Side-chain replacements in a cytoglobin minibinder

The starting design is a three-helix minibinder of 65 residues: SPEKALAHFLMGLVLASAIVNAEDGEDREELEELMEAYMRAAEDGDEEGLEEFHRRFDEFFERHQ

Its target is cytoglobin: MEKVPGEMEIERRERSEELSEAERKAVQATWARLYANCEDVGVAILVRFFVNFPSAKQYFSQFKHMTEPLEMERSPQLRKHACRVMGALNTVVENLHDPEKVSSVLALVGKAHALKHKVEPVYFKILSGVILEVIAEEFANDFPAETQRAWAKLRSLIYSHVTAAYKEVGWVQQVPNTTTPPATLPSSGP

Modelled complex:
């Protein structure tokens, strides 16, 4: 999905699109299987983050001295945190029928980050992308195209909530952008 | 930095979810204070503040396991 001139109108349409009942059921059914094994799945997510971004451990005093993936996977403290992360994701997935509750969670995340003007929303895409990679790996041969599309749509919906929260608090891109827009905003495939 | 951003999103997501789900006003207030404390300590590079945050964070969630 890619922005073009008039992107404000396109984003409004995307944000107003909700998952169909079939799409919600597909996401929730696959999620329920993951959540039944939440500790191991959550550990896979956290370990992937810390392998990809090892300096992030400095913000987690109980983990910051761990250097080996296997050490991290066995850590009781990391496994507890993994369950907390999975619980937070579960709040979003279980409440997909209630857009206001989903928005409340995501708005708190977005507003806290935007108030400091320290975190561009694109980093949330990185986080959700890593989470989707782990999900896809857990279901390698049982992840039908329809279900994959439902998860991709959910990721887009979540991102739109985060960006709406940034806009609501007046967050401004940190780089100068008062000049002519980039050469004809590139379009992206679906 | 992307590392700070990801750490902020991980902790923010957990705390935001807990805030929305809190049934007790005192728990909600404690969670809101924890979120503010985390964001301030992480932004300022306050290692002592981060250690205190993680102690309070773990105590809160252990009470509610």
């Amino acid at each position: 999905m890619e922005k073009v001139p008039g992107e404000m109108e396109i984003e409004r349409r995307e944000r107003s699109e909700e998952l169909s009942e079939a799409e919600r059921k597909a996401v929730q059914a696959t999620w329920a299987r993951l959540y039944a094994n939440c500790e191991d799945v959550g550990v896979a997510i956290l370990v992937r983050f810390f392998v990809n971004f090892p300096s992030a451990k400095q913000y987690f005093s109980q983990f910051k001295h761990m250097t080996e993936p296997l050490e991290m996977e066995r850590s009781p403290q990391l496994r507890k945190h993994a369950c907390r992360v999975m619980g937070a994701l579960n709040t979003v997935v279980e409440n997909l029928h209630d857009p206001e509750k989903v928005s409340s969670v995501l708005a708190l995340v977005g507003k806290a980050h935007a108030l400091k003007h320290k975190v561009e929303p694109v980093y949330f895409k990185i986080l959700s992308g890593v989470i989707l990679e782990v999900i896809a790996e857990e279901f390698a041969n049982d992840f039908p195209a329809e279900t994959q599309r439902a998860w991709a749509k959910l990721r887009s919906l979540i991102y739109s909530h985060v960006t709406a929260a940034y806009k609501e608090v007046g967050w401004v891109q940190q780089v100068p952008n008062t000049t002519t827009p980039p050469a004809t905003l590139p379009s992206s495939g679906p | 930095s992307p590392e700070k951003a990801l750490a902020h999103f991980l902790m923010g997501l957990v705390l935001a979810s807990a805030i929305v789900n809190a049934e007790d006003g005192e728990d909600r207030e404690e969670l809101e204070e924890l979120m503010e404390a985390y964001m301030r300590a992480a932004e300022d590079g306050d290692e002592e503040g981060l250690e205190e945050f993680h102690r309070r964070f773990d105590e809160f969630f252990e009470r509610h396991q």

The structures and binding effects described here all come from computation, and experiments might show something different.

Helix 1 of the binder makes most of the contact. Its L6, F9, L10 and M11 lie against a largely hydrophobic surface that includes target F49, F53, F60, F124 and L127, while its L13, V14 and A16 meet target V85, A88, L89 and V105. Helix 2 touches the target lightly. On helix 3, binder F57 and F61 rest against target R84, and binder D58 and E62 form salt bridges with target R84 and K80, respectively. Each mutant is made from, and compared with, the best design so far, called the working design.

1. Replacing A with W at position 16 and Q with Y at position 65 gives a mutant predicted to bind far worse. Binder A16 sits against target V105 and L108, whereas W16 leaves L108 and reaches target T91, V92, K101 and V102. Binder I19 also loses target L108, so the large ring may displace this end of helix 1. Position 65 has no lasting contact in either form, but its effect is not tested separately.

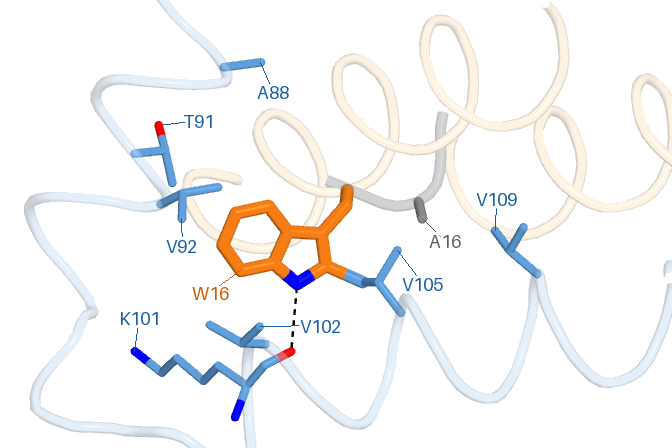
A to W at position 16 near target T91, V92, K101 and V105, with the old side chain gray, the new one orange and target residues blue. In every panel, a dashed line is a polar contact in that particular model; only those that persist from model to model count as bonds in the text.

2. K to R at position 4 leaves predicted binding about the same. Both side chains lie against target Y59, and both are long and positively charged, which probably makes them interchangeable here. The working design keeps K4.

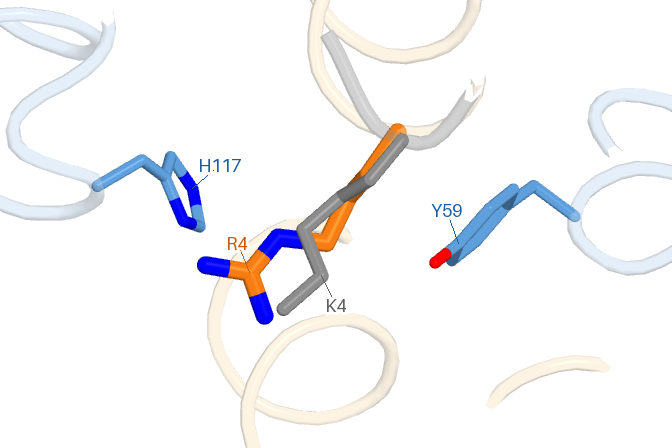
K to R at position 4, with target Y59 and H117.

3. With F to N at position 57 and F to T at position 61, the design is predicted to bind worse. Both helix 3 rings originally cover target R84; binder N57 only grazes it, and T61 hydrogen-bonds to it. Binder H54 also loses target Y59 and F60. Aromatic faces suit arginine, and the new hydrogen bond may not repay the lost packing.

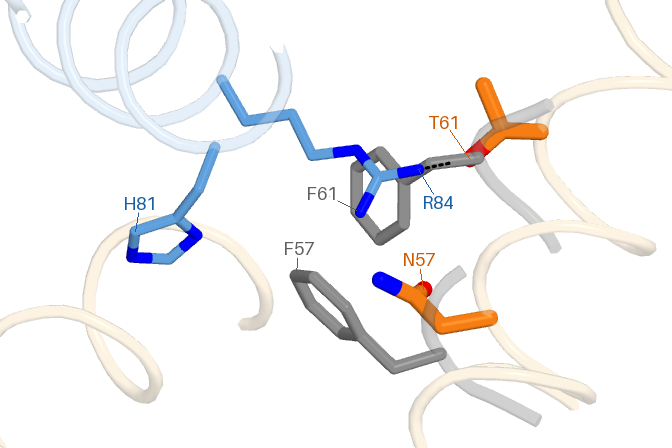
F to N at position 57 and F to T at position 61, beside target H81 and R84.

4. The mutant combining H to I at position 54 and E to W at position 62 is predicted to bind worse. Binder H54 hydrogen-bonds to the backbone of target Y59 and touches target F60, while I54 meets target Q62 instead. Binder W62 gives up the salt bridge to target K80 and finds no stable partner. Either lost polar interaction could contribute.

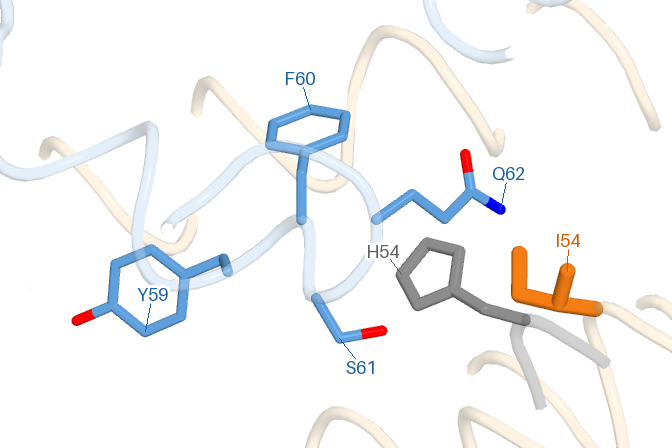
H to I at position 54, with target Y59, F60, S61 and Q62.

5. E to F at position 3 yields a mutant predicted to bind worse. Near the start of helix 1, the old and new side chains both touch target F53, S55 and A56, so the contacts do not explain the decline.

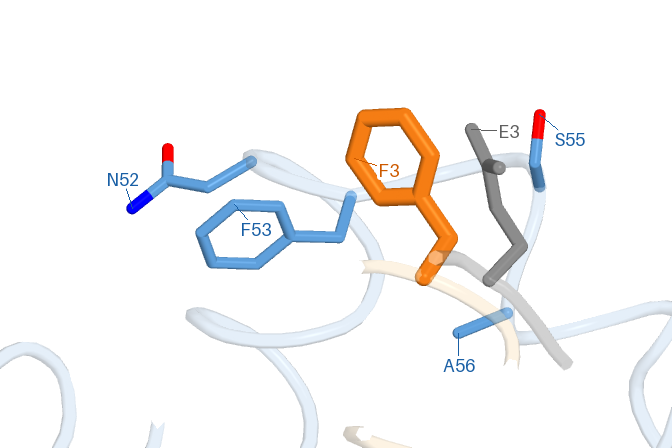
E to F at position 3, near target F53, S55 and A56.

6. D to E at position 58, together with F to V at position 61, makes little difference to predicted binding. Binder E58 preserves the salt bridge to target R84, which binder V61 scarcely reaches. Binder H54 loses target Y59 and F60, while binder Y38 gains a hydrogen bond to the Y59 backbone. The ring at 61 thus seems dispensable in this setting. Neither replacement is kept.

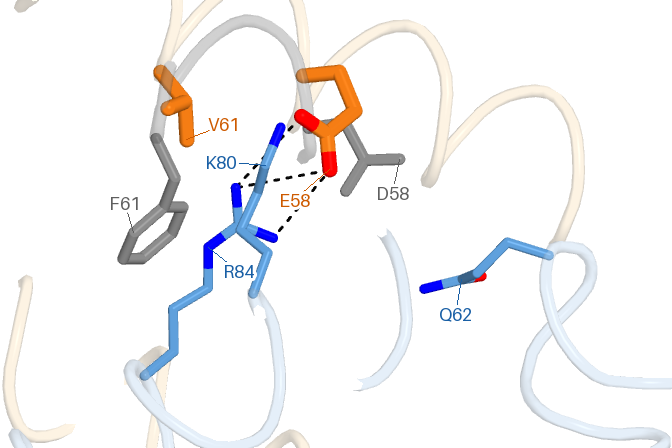
D to E at position 58 and F to V at position 61, with target K80 and R84.

7. After A to K at position 42, the design is predicted to bind worse. On helix 2, binder A42 rests against target Y59, and K42 hydrogen-bonds to that residue's backbone. Although some contacts appear elsewhere, binder L10 loses target L46, and binder M11 loses target F60 and H81. The longer side chain may disturb how helix 1 sits.

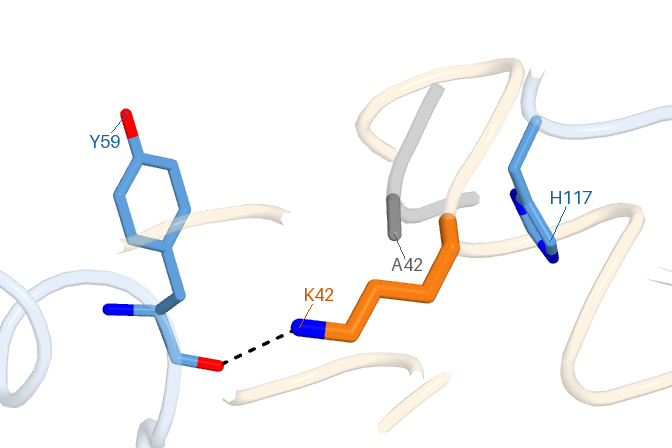
A to K at position 42, near target Y59 and H117.

8. Pairing F to M at position 9 with L to M at position 50 produces a mutant predicted to bind worse. Binder M9 keeps target F124 and the backbone hydrogen bond to target H113, but trades target L127 for V119 and Y123. Binder M50 loses the contact that L50 makes with target Y59. Flexible methionines may fit less firmly, though the cost cannot be assigned to either one.

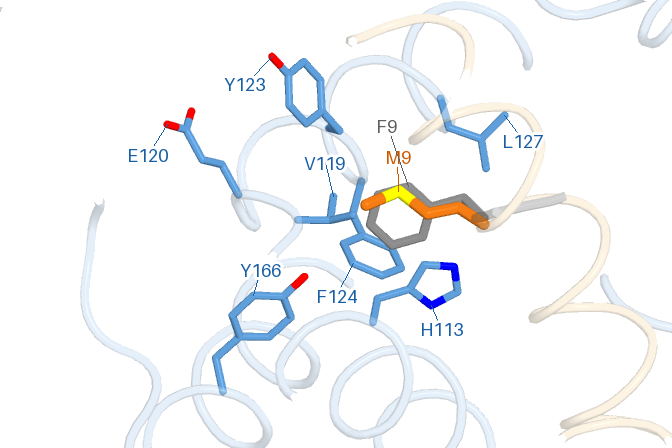
F to M at position 9, among target H113, V119, Y123, F124 and L127.

9. With H to M at position 8, the mutant is predicted to bind better. The backbone hydrogen bond to target H113 remains, while the side chain moves from target H113 to H117 and V119. Binder L6 gains target Y123 and I126, although some other helix 1 contacts lapse. A flexible, nonpolar side chain plausibly lets the helix settle more favorably. This becomes the working design.

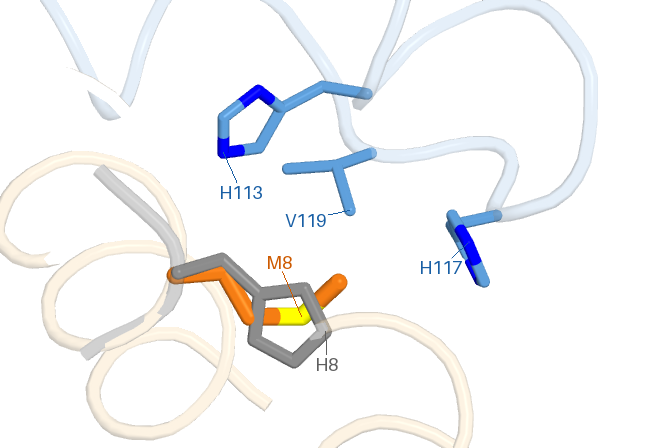
H to M at position 8, with target H113, H117 and V119.

10. R to D at position 40 gives a mutant predicted to bind about as well as the working design. Binder R40 only brushes target H117, whereas D40 hydrogen-bonds to it and forms a salt bridge with target K116. The charges match, but the cost of taking them out of water may cancel the benefit. R40 stays.

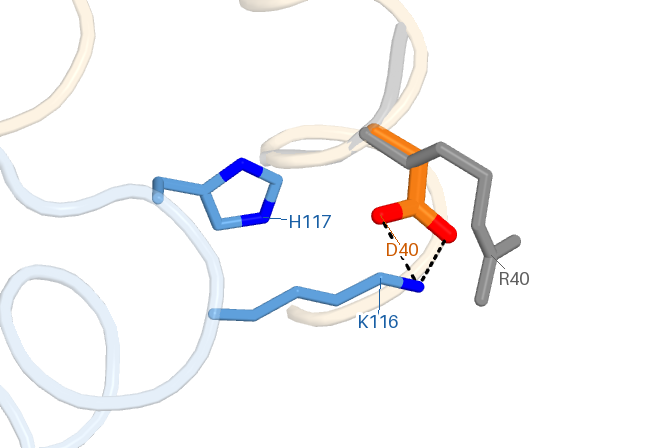
R to D at position 40, beside target K116 and H117.

11. Carrying R to W at position 40 and A to W at position 42, the design is predicted to bind far worse. The original side chains hardly reach the target in the working design. Binder W40 now lies against target K116, and binder W42 against target Y59, but binder L6 loses target Y123 and I126. Added bulk on helix 2 may shift helix 1 out of its preferred position.

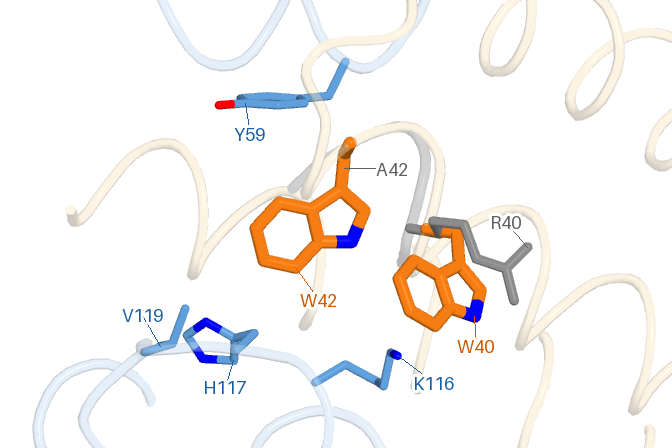
R to W at position 40 and A to W at position 42, with target Y59, K116 and H117.

12. The mutant with E to P at position 3 and L to F at position 13 is predicted to bind better. Binder L13 only skims target A88, L89, V105 and V109, while F13 fits against them and reaches target V92. Binder P3 keeps target S55 and A56 but releases F53. The ring probably fills spare hydrophobic space, and proline often suits a helix's first turn, so either could help. Both enter the working design.

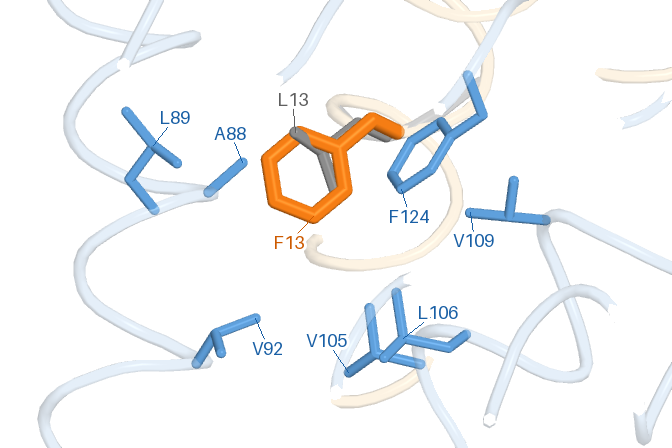
L to F at position 13, among target A88, L89, V92, V105 and V109.

13. When G to S at position 12 accompanies S to A at position 17, the design is predicted to bind better. Binder position 12 stays in marginal contact with target V109 and H113. Binder A17 keeps target A88 and exchanges a hydrogen bond to target T91 for nonpolar contact. Binder F13 gains target L106, and binder M39 gains target A112. Each replacement raises helix propensity, which may steady helix 1, and both are carried forward.

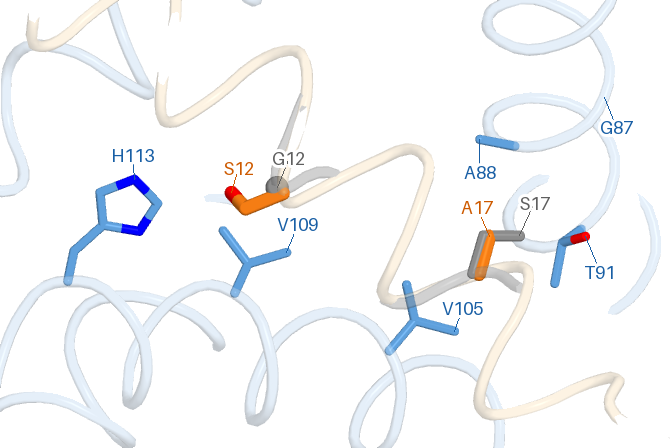
G to S at position 12 and S to A at position 17, near target A88, T91, V109 and H113.

14. V to F at position 14 results in a mutant predicted to bind far worse. Binder V14 nestles against target R84 and V85. F14 keeps R84 but shifts from V85 to target A88, and binder F61 loses its contact with R84. The ring is probably too large for this site.

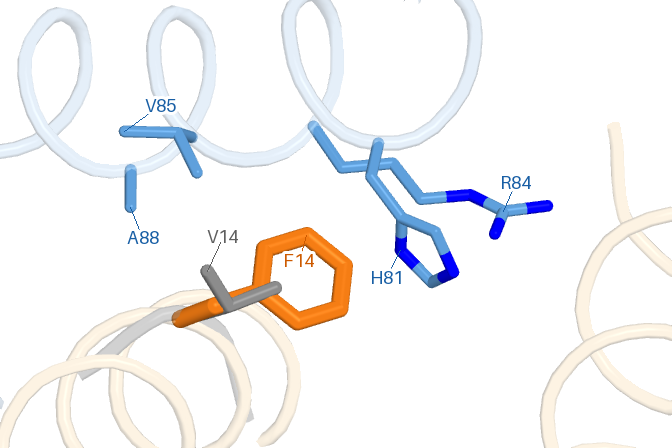
V to F at position 14, with target R84, V85 and A88.

15. With F to V at position 9 and E to D at position 62, predicted binding is essentially unchanged. Binder F9 spans target V109, H113, V119, P121, Y123 and F124, whereas V9 touches target F124 and L127. Binder D62 keeps the salt bridge to target K80 and adds one to R84. Binder S12 and E36 gain polar contacts with target H113 and K116, respectively. These gains may offset the lost packing. The working design stays as it is.

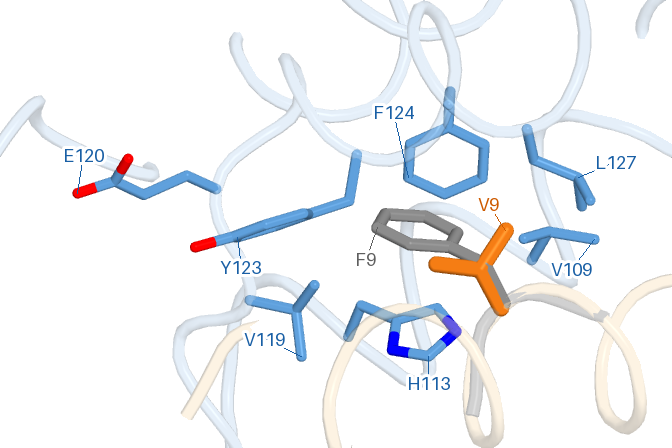
F to V at position 9, among target H113, Y123, F124 and L127.

The best design overall is mutant 13: SPPKALAMFLMSFVLAAAIVNAEDGEDREELEELMEAYMRAAEDGDEEGLEEFHRRFDEFFERHQ

It carries E to P at position 3, H to M at position 8, G to S at position 12, L to F at position 13 and S to A at position 17. It is predicted to bind far better than the starting design, and its interface is modelled with confidence.

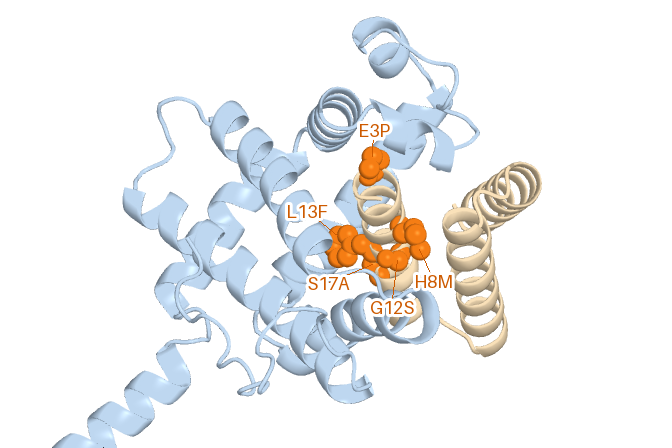
The whole final complex, with the target pale blue, the binder pale orange and side chains that differ from the start as orange spheres.

Against cytoglobin, the predictions favor a binder helix with a nonpolar face, built on L6, F9, L10 and M11, whose side chains match the space available. Methionine is favored over histidine at binder position 8. Phenylalanine at 13, facing target L89, V92 and V105, is favored together with proline at 3, as is serine at 12 together with alanine at 17. Position 9 tolerates valine when 62 is aspartate.

On binder helix 3, the predictions support keeping acidic residues at 58 and 62 opposite target R84 and K80, along with L50, H54 and F57, though this evidence comes only from paired replacements. They disfavor phenylalanine at binder positions 3 and 14 and lysine at 42, and the paired mutants with tryptophan at 16, or at 40 and 42, fare especially poorly. Small side chains at 14, 16 and 42 are therefore the safer choice, and an extra hydrogen bond or salt bridge at the edge of the site does not by itself ensure better predicted binding.